# Reshaping a minibinder against an Aeromonas HTH domain protein

The surface covered on the target, a helix-turn-helix (HTH) domain protein from Aeromonas, consists mostly of helices and loops. It combines a hydrophobic patch with lysines, arginines and small polar residues.

Target sequence: MLCSQTIKMGSKEVSLLKYLAKNSGYVISKTELLHHVWPEQNVHENTVLVTLSGIRKIFRKAGLDCRCIVTIAKFGYIFYPRRGGVQ

The starting binder has 67 residues and three helices: MKEKVDEADKHAKKLVEKAKKKNPKLSKKEIEKITNYVNTFLLIIIASGATPEEFKKAQSKAEKLVQ

Predicted starting complex, target first:
Amino acid sequence: MLCSQTIKMGSKEVSLLKYLAKNSGYVISKTELLHHVWPEQNVHENTVLVTLSGIRKIFRKAGLDCRCIVTIAKFGYIFYPRRGGVQ
Amino acid sequence: MKEKVDEADKHAKKLVEKAKKKNPKLSKKEIEKITNYVNTFLLIIIASGATPEEFKKAQSKAEKLVQ
Repeated sequence: MLCSQTIKMGSKEVSLLKYLAKNSGYVISKTELLHHVWPEQNVHENTVLVTLSGIRKIFRKAGLDCRCIVTIAKFGYIFYPRRGGVQ
Repeated sequence: MKEKVDEADKHAKKLVEKAKKKNPKLSKKEIEKITNYVNTFLLIIIASGATPEEFKKAQSKAEKLVQ
């Protein structure tokens, strides 16, 4: 049943989205995301961007507004729930 | 919002534990897939701006999806 679902996220995508959603309304820096989502790993900064791309793809598949996660250039990312689901 | 996310996390863990009791032979990979699916489902509902009532219905739906 669950294996036939069309919407899947990996563990890091889940953790990243969860952290952003917990902090809805606050800009969260790339450094803070690396620290909390990848705490025991020395990963490249573009890892956040790649993981966000995966989350945004899932939002599109679910019919959600991809602007639920907004990139704030030079500062980080912010999460807002978005009713409507059209970008 | 933090409260909804914390409740979703708690609910996902509860459903995973129920699944493990129902089928003790689940592999680590299967448990991870269930965990990620339940979390994904509930987080998407949160991202959609669900009301408290809609969120409670989503929790019930997630329970049925795991069974």

Every structure and outcome here comes from computation, and none has been measured. Each variant is built on, and compared with, the best design so far, called the template.

## Y37F and S48N

On binder helix 2, Y37 rests against target L2, while S48 grazes target L64, R82 and R83. Provided Y37F and S48N are present, the binder's hold is predicted to loosen greatly.

F37 has no steady partner, N48 meets target L64, and binder A47 loses target F59. These contacts do not explain so large a drop.

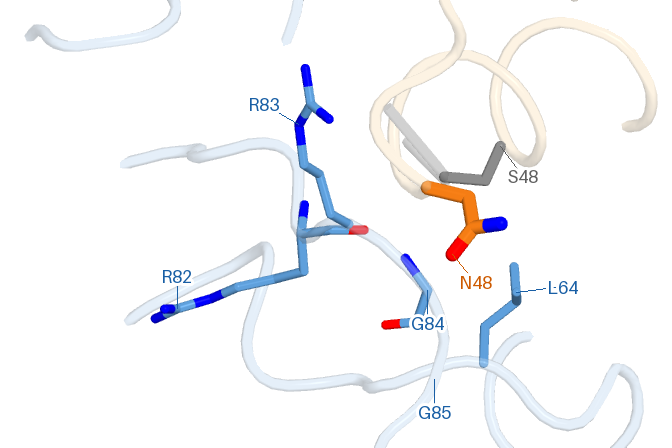
S48N near target L64, R82 and R83, with the old side chain gray, the new one orange and target residues blue. These views use one predicted model apiece and draw its polar contacts as dashes; the description keeps to bonds found in a majority of the models.

## M1P and S48M

The binder's first residue, M1, lies against target S24 and P81, and S48 skims the loops bearing target L64 and R82. Should the binder carry M1P and S48M, its predicted affinity falls.

P1 keeps only target S24, M48 leans on target L64, and binder A47 again loses target F59. Neither change can be singled out.

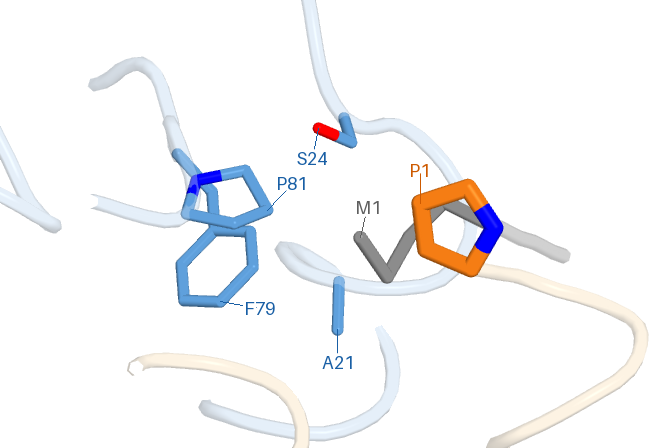
M1P beside target A21, S24, F79 and P81.

## A50W and L65F

A50, in a binder loop, brushes target R83, and L65 on helix 3 just reaches target M1 and L2. If A50W and L65F are introduced, binding is predicted to weaken sharply.

No reliable bound structure emerges. Both side chains grow, so crowding is a possible cause.

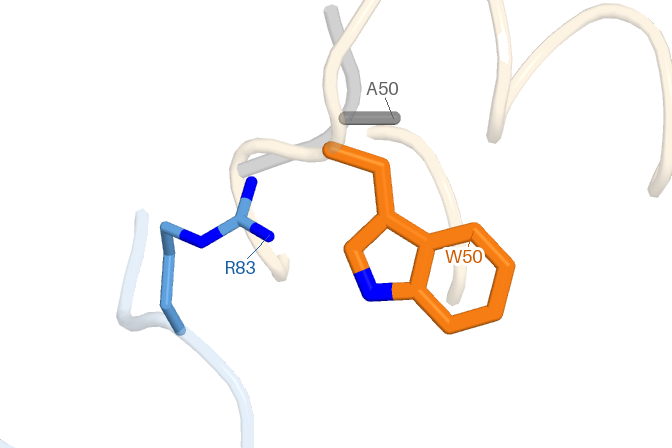
A50W next to target R83.

## N36D and I44R

On binder helix 2, N36 hydrogen-bonds to target S11 and touches V14, while I44 sits among target I7, A62 and L64. With N36D and I44R present, the modelled hold is far looser.

The binder cannot be placed with confidence. Burying arginine among nonpolar residues is probably costly, and aspartate also lacks asparagine's side-chain hydrogen-bond donor.

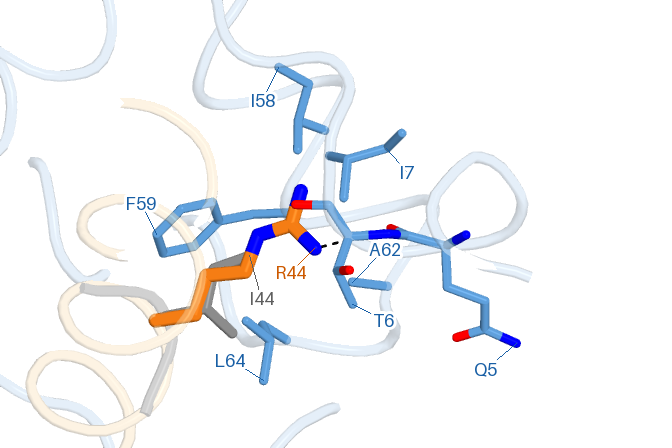
I44R among target I7, I58, F59, A62 and L64.

## M1S

This change puts a small polar residue at the binder's tip, where methionine contacts target S24 and P81. Should the binder carry M1S, its affinity is predicted to rise, and this variant becomes the template.

S1 only grazes target A21 and S24, so added contact does not explain the gain. Serine may simply suit an exposed chain end.

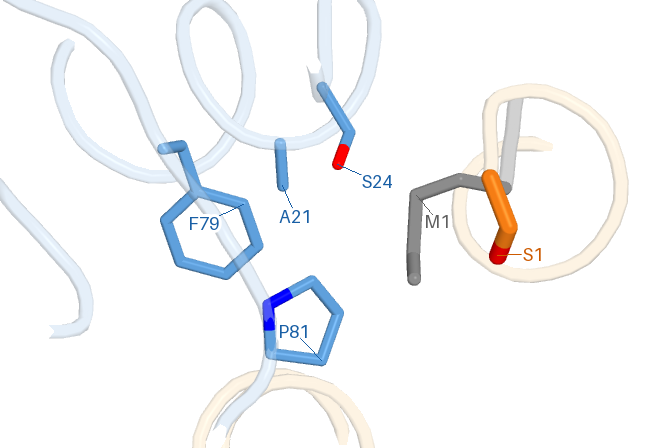
M1S beside target A21, S24, F79 and P81.

## K2Q and T40V

K2 on binder helix 1 lightly touches target A21 and K22, and T40 on helix 2 rests on target M9. If K2Q and T40V are introduced, computed binding weakens greatly.

Q2 meets target K22 and V40 keeps target M9. Binder N36 gains a hydrogen bond to that methionine's backbone, but binder E32 and N36 both lose theirs to target S11, which may be a poor trade.

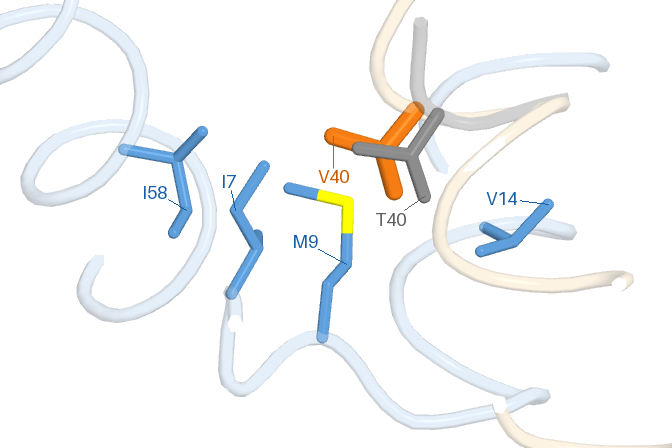
T40V among target I7, M9, V14 and I58.

## I46V

I46 on binder helix 2 makes only glancing contact with target P81. Provided I46V is present, the hold is expected to loosen greatly.

V46 still grazes that proline. Elsewhere, binder K2 and I44 gain contacts with target K22 and L2, respectively, but both hydrogen bonds to target S11 vanish. Removing one carbon may alter how the whole helix sits.

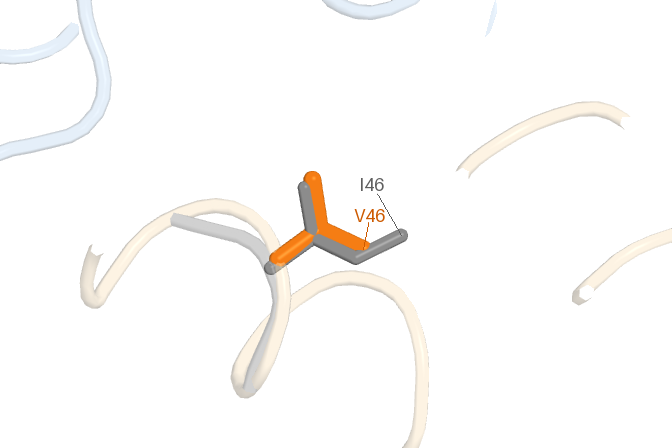
I46V, with no target residue close enough to be drawn.

## D9R and Y37F

D9 on binder helix 1 forms a salt bridge with target K18, and in this template Y37 just brushes target S4. Should the binder carry D9R and Y37F, its predicted affinity falls steeply.

The complex is too uncertain to interpret. Arginine probably repels the target lysine, although Y37F, now part of two unfavorable pairs, may contribute.

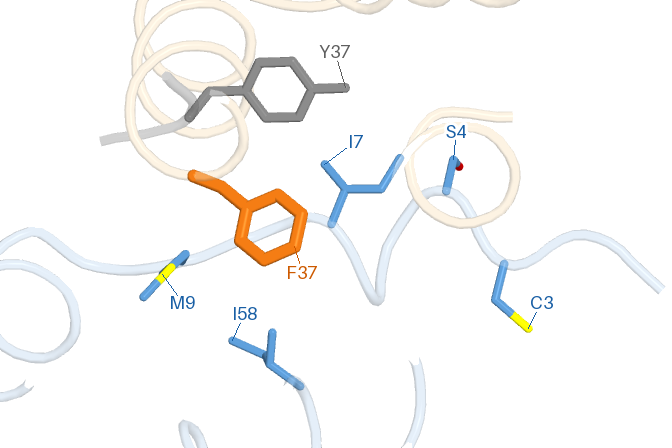
Y37F near target C3, S4, I7, M9 and I58.

## V5W and T40W

V5 on binder helix 1 nestles against target K18, A21 and K22, while T40 contacts target M9. If V5W and T40W are introduced, binding is expected to become much weaker.

No dependable arrangement of the two chains results. Two tryptophans are plausibly too bulky for sites that small side chains already fill.

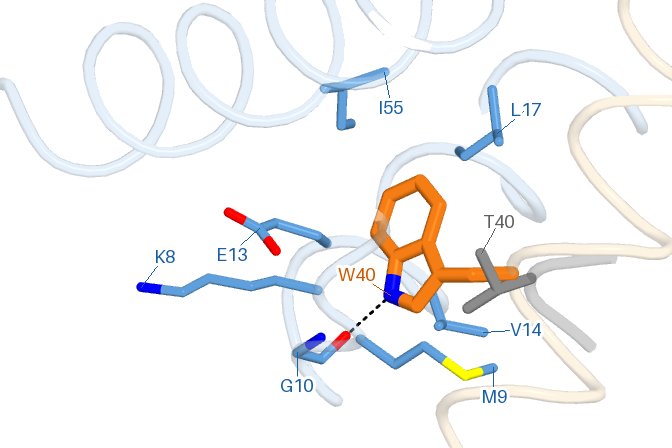
T40W near target M9, G10, V14 and L17.

## D6N and E7Q

On binder helix 1, D6 forms a salt bridge with target K22, and E7 has no regular partner. Provided D6N and E7Q are present, the predicted hold stays about the same, and the template is kept.

N6 only skims target K22, Q7 remains free, and binder F41 picks up target L2. This salt bridge appears dispensable.

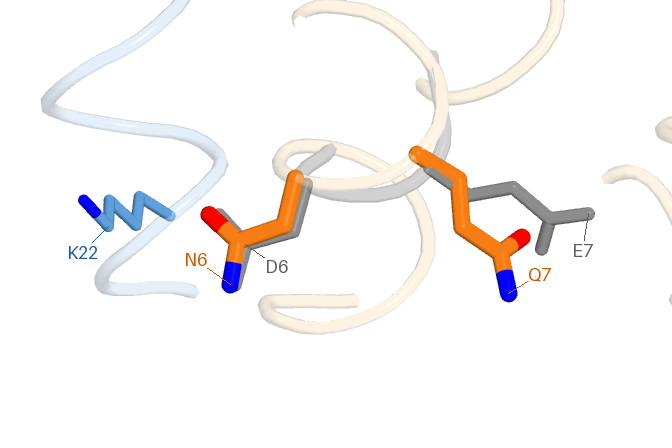
D6N and E7Q with target K22.

## L43E

L43 on binder helix 2 presses against target L17 and K18. Should the binder carry L43E, its computed affinity drops sharply.

The binder's position becomes uncertain. Despite the nearby lysine, this site probably needs a nonpolar side chain, since both leucine and the stem of lysine offer hydrocarbon surface.

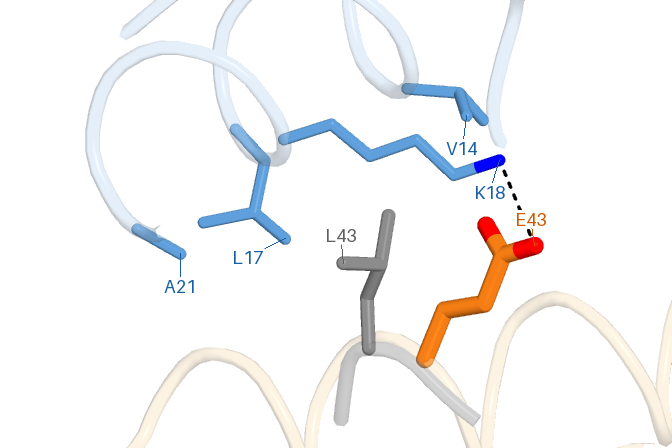
L43E facing target V14, L17, K18 and A21.

## T40L

Binder T40, which lies on target M9, now changes alone. If T40L is introduced, predicted binding weakens greatly.

L40 reaches target I58 as well as M9, but both hydrogen bonds to target S11 disappear, and binder N39 leaves target V14. Valine, tryptophan and leucine all appear in poor variants, suggesting that threonine's small size and hydroxyl both suit this site.

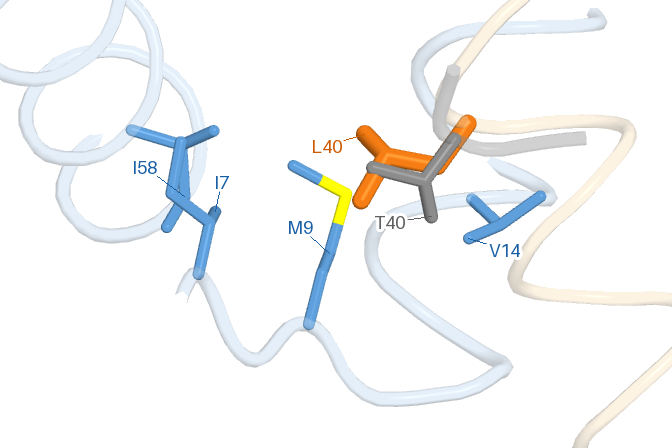
T40L among target I7, M9, V14 and I58.

## Y37L and S48R

Both helix 2 residues make marginal contacts, Y37 with target S4, and S48 with target L64, R82 and R83. Provided Y37L and S48R are present, the hold is predicted to tighten, and both join M1S in the template.

L37 has no steady contact, while R48 lies along target L64 and hydrogen-bonds to the backbone of target A62. That bond may help, though neither change is tested alone. Binder A47 loses target F59 here too, so that loss alone is unlikely to explain the first two variants.

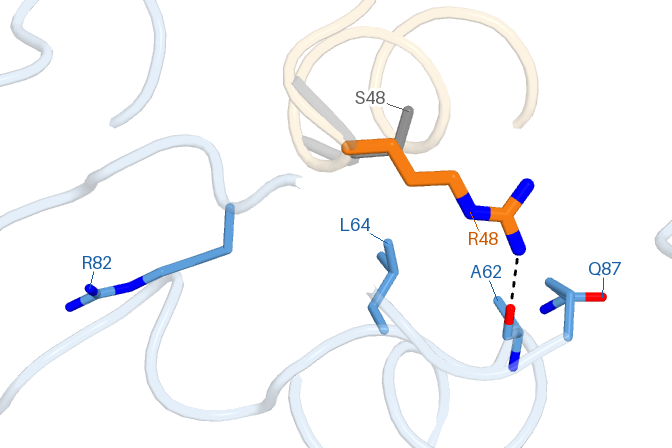
S48R with target A62, L64, R82 and Q87.

## D6P and E54N

D6 on binder helix 1 and E54 on helix 3 form salt bridges with target K22 and R83, respectively. Should the binder carry D6P and E54N, its affinity is expected to fall steeply.

The prediction yields no trustworthy complex. Because D6N was tolerated, the likelier causes are proline disrupting the helix, the loss of E54's charge, or both.

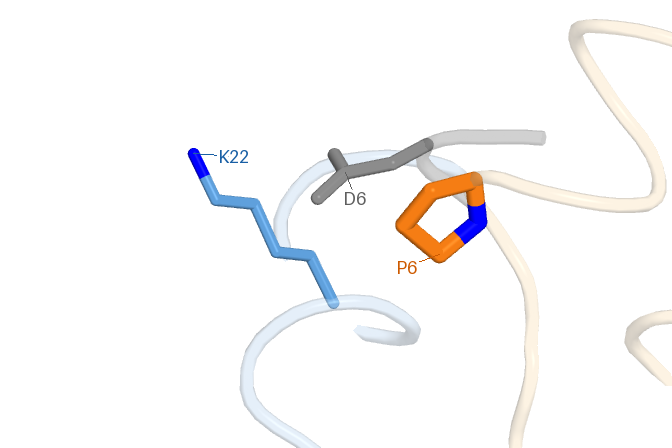
D6P beside target K22.

## N39T and L43I

On binder helix 2, N39 touches target V14, and L43 covers target L17 and K18. If N39T and L43I are introduced, modelled binding is much weaker.

I43 keeps both partners, but T39 only grazes target V14 and K18, and binder N36 loses its bond to target S11. Both new side chains branch close to the backbone, which may disturb the helix's fit.

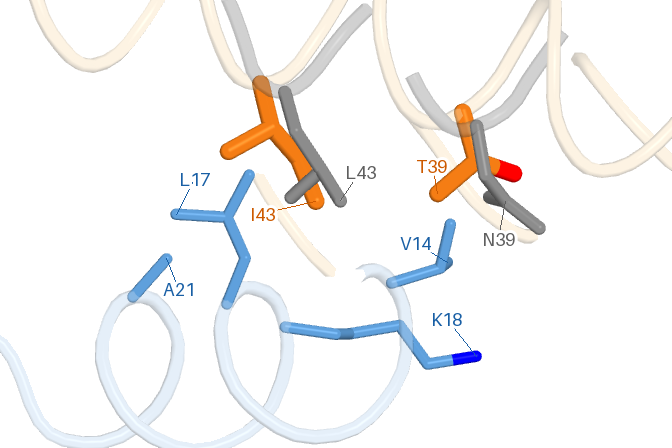
L43I and N39T facing target V14, L17, K18 and A21.

## E3P and I44L

E3, near the start of binder helix 1, has no lasting target contact. I44 on helix 2 currently touches target L2, A62 and L64. With E3P and I44L present, the predicted hold tightens, and both enter the template.

L44 settles against target I7, I58 and F59, perhaps fitting this hydrophobic patch better. P3 makes no steady contact, but proline often suits a helix's first turn, so either change could contribute.

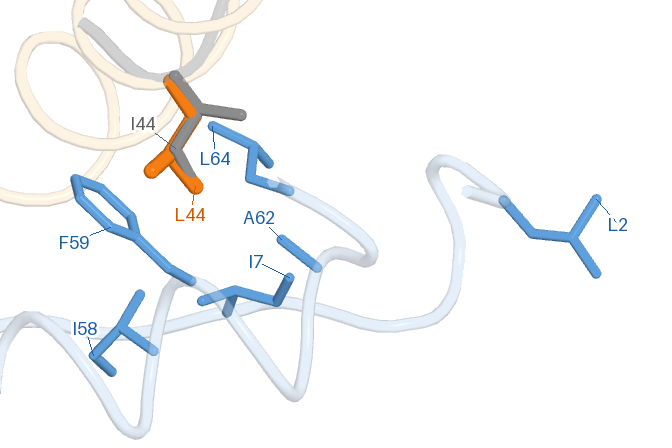
I44L among target L2, I7, I58, F59, A62 and L64.

## E30D and Q59K

Neither E30 on binder helix 2 nor Q59 on helix 3 consistently touches the target. Should the binder carry E30D and Q59K, its predicted affinity holds roughly steady, and the template is unchanged.

The new residues also stay off the interface, which probably accounts for the result.

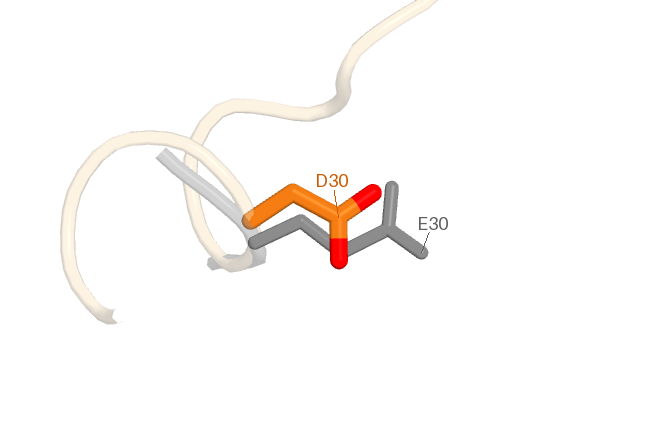
E30D, with no target residue near enough to be drawn.

## The design with M1S, E3P, Y37L, I44L and S48R

The best design carries these five changes. Its interface is modelled with confidence, and it is predicted to bind far better than the starting binder.

Final sequence: SKPKVDEADKHAKKLVEKAKKKNPKLSKKEIEKITNLVNTFLLLIIARGATPEEFKKAQSKAEKLVQ

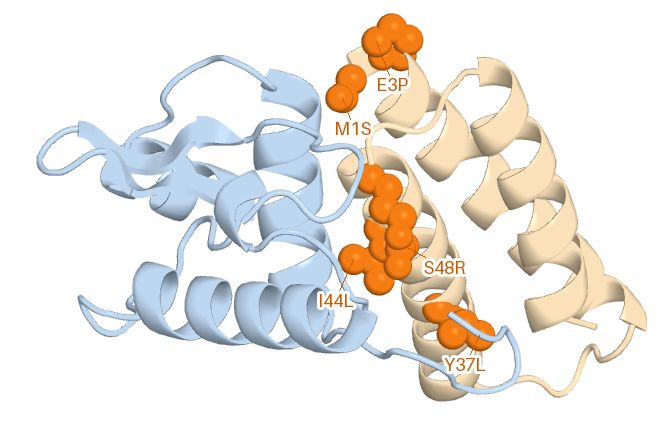
The final complex, with the target pale blue, the binder pale orange and the changed side chains as orange spheres.

## What this target wants from a binder

The predictions favor a nonpolar center on binder helix 2, with L43 against target L17 and K18, and L44 against target I7, I58 and F59. Small residues complete the fit: V5 by target A21, T40 on target I7 and M9, and A47 on target F79.

Around this center, they favor keeping the hydrogen bonds from binder E32 and N36 to target S11, and N39 against target V14. Acidic D9 and E54 pair with target K18 and R83, while the backbones of binder A47 and G49 bond to target R82 and R83. Arginine at binder position 48, reaching the backbone of target A62, is favored together with L37, as L44 is together with P3. Serine is preferred over methionine at position 1.

The predictions disfavor charge in the nonpolar center, bulky replacements at snug sites, and even small changes, such as trimming binder I46, that cost the hydrogen bonds to target S11.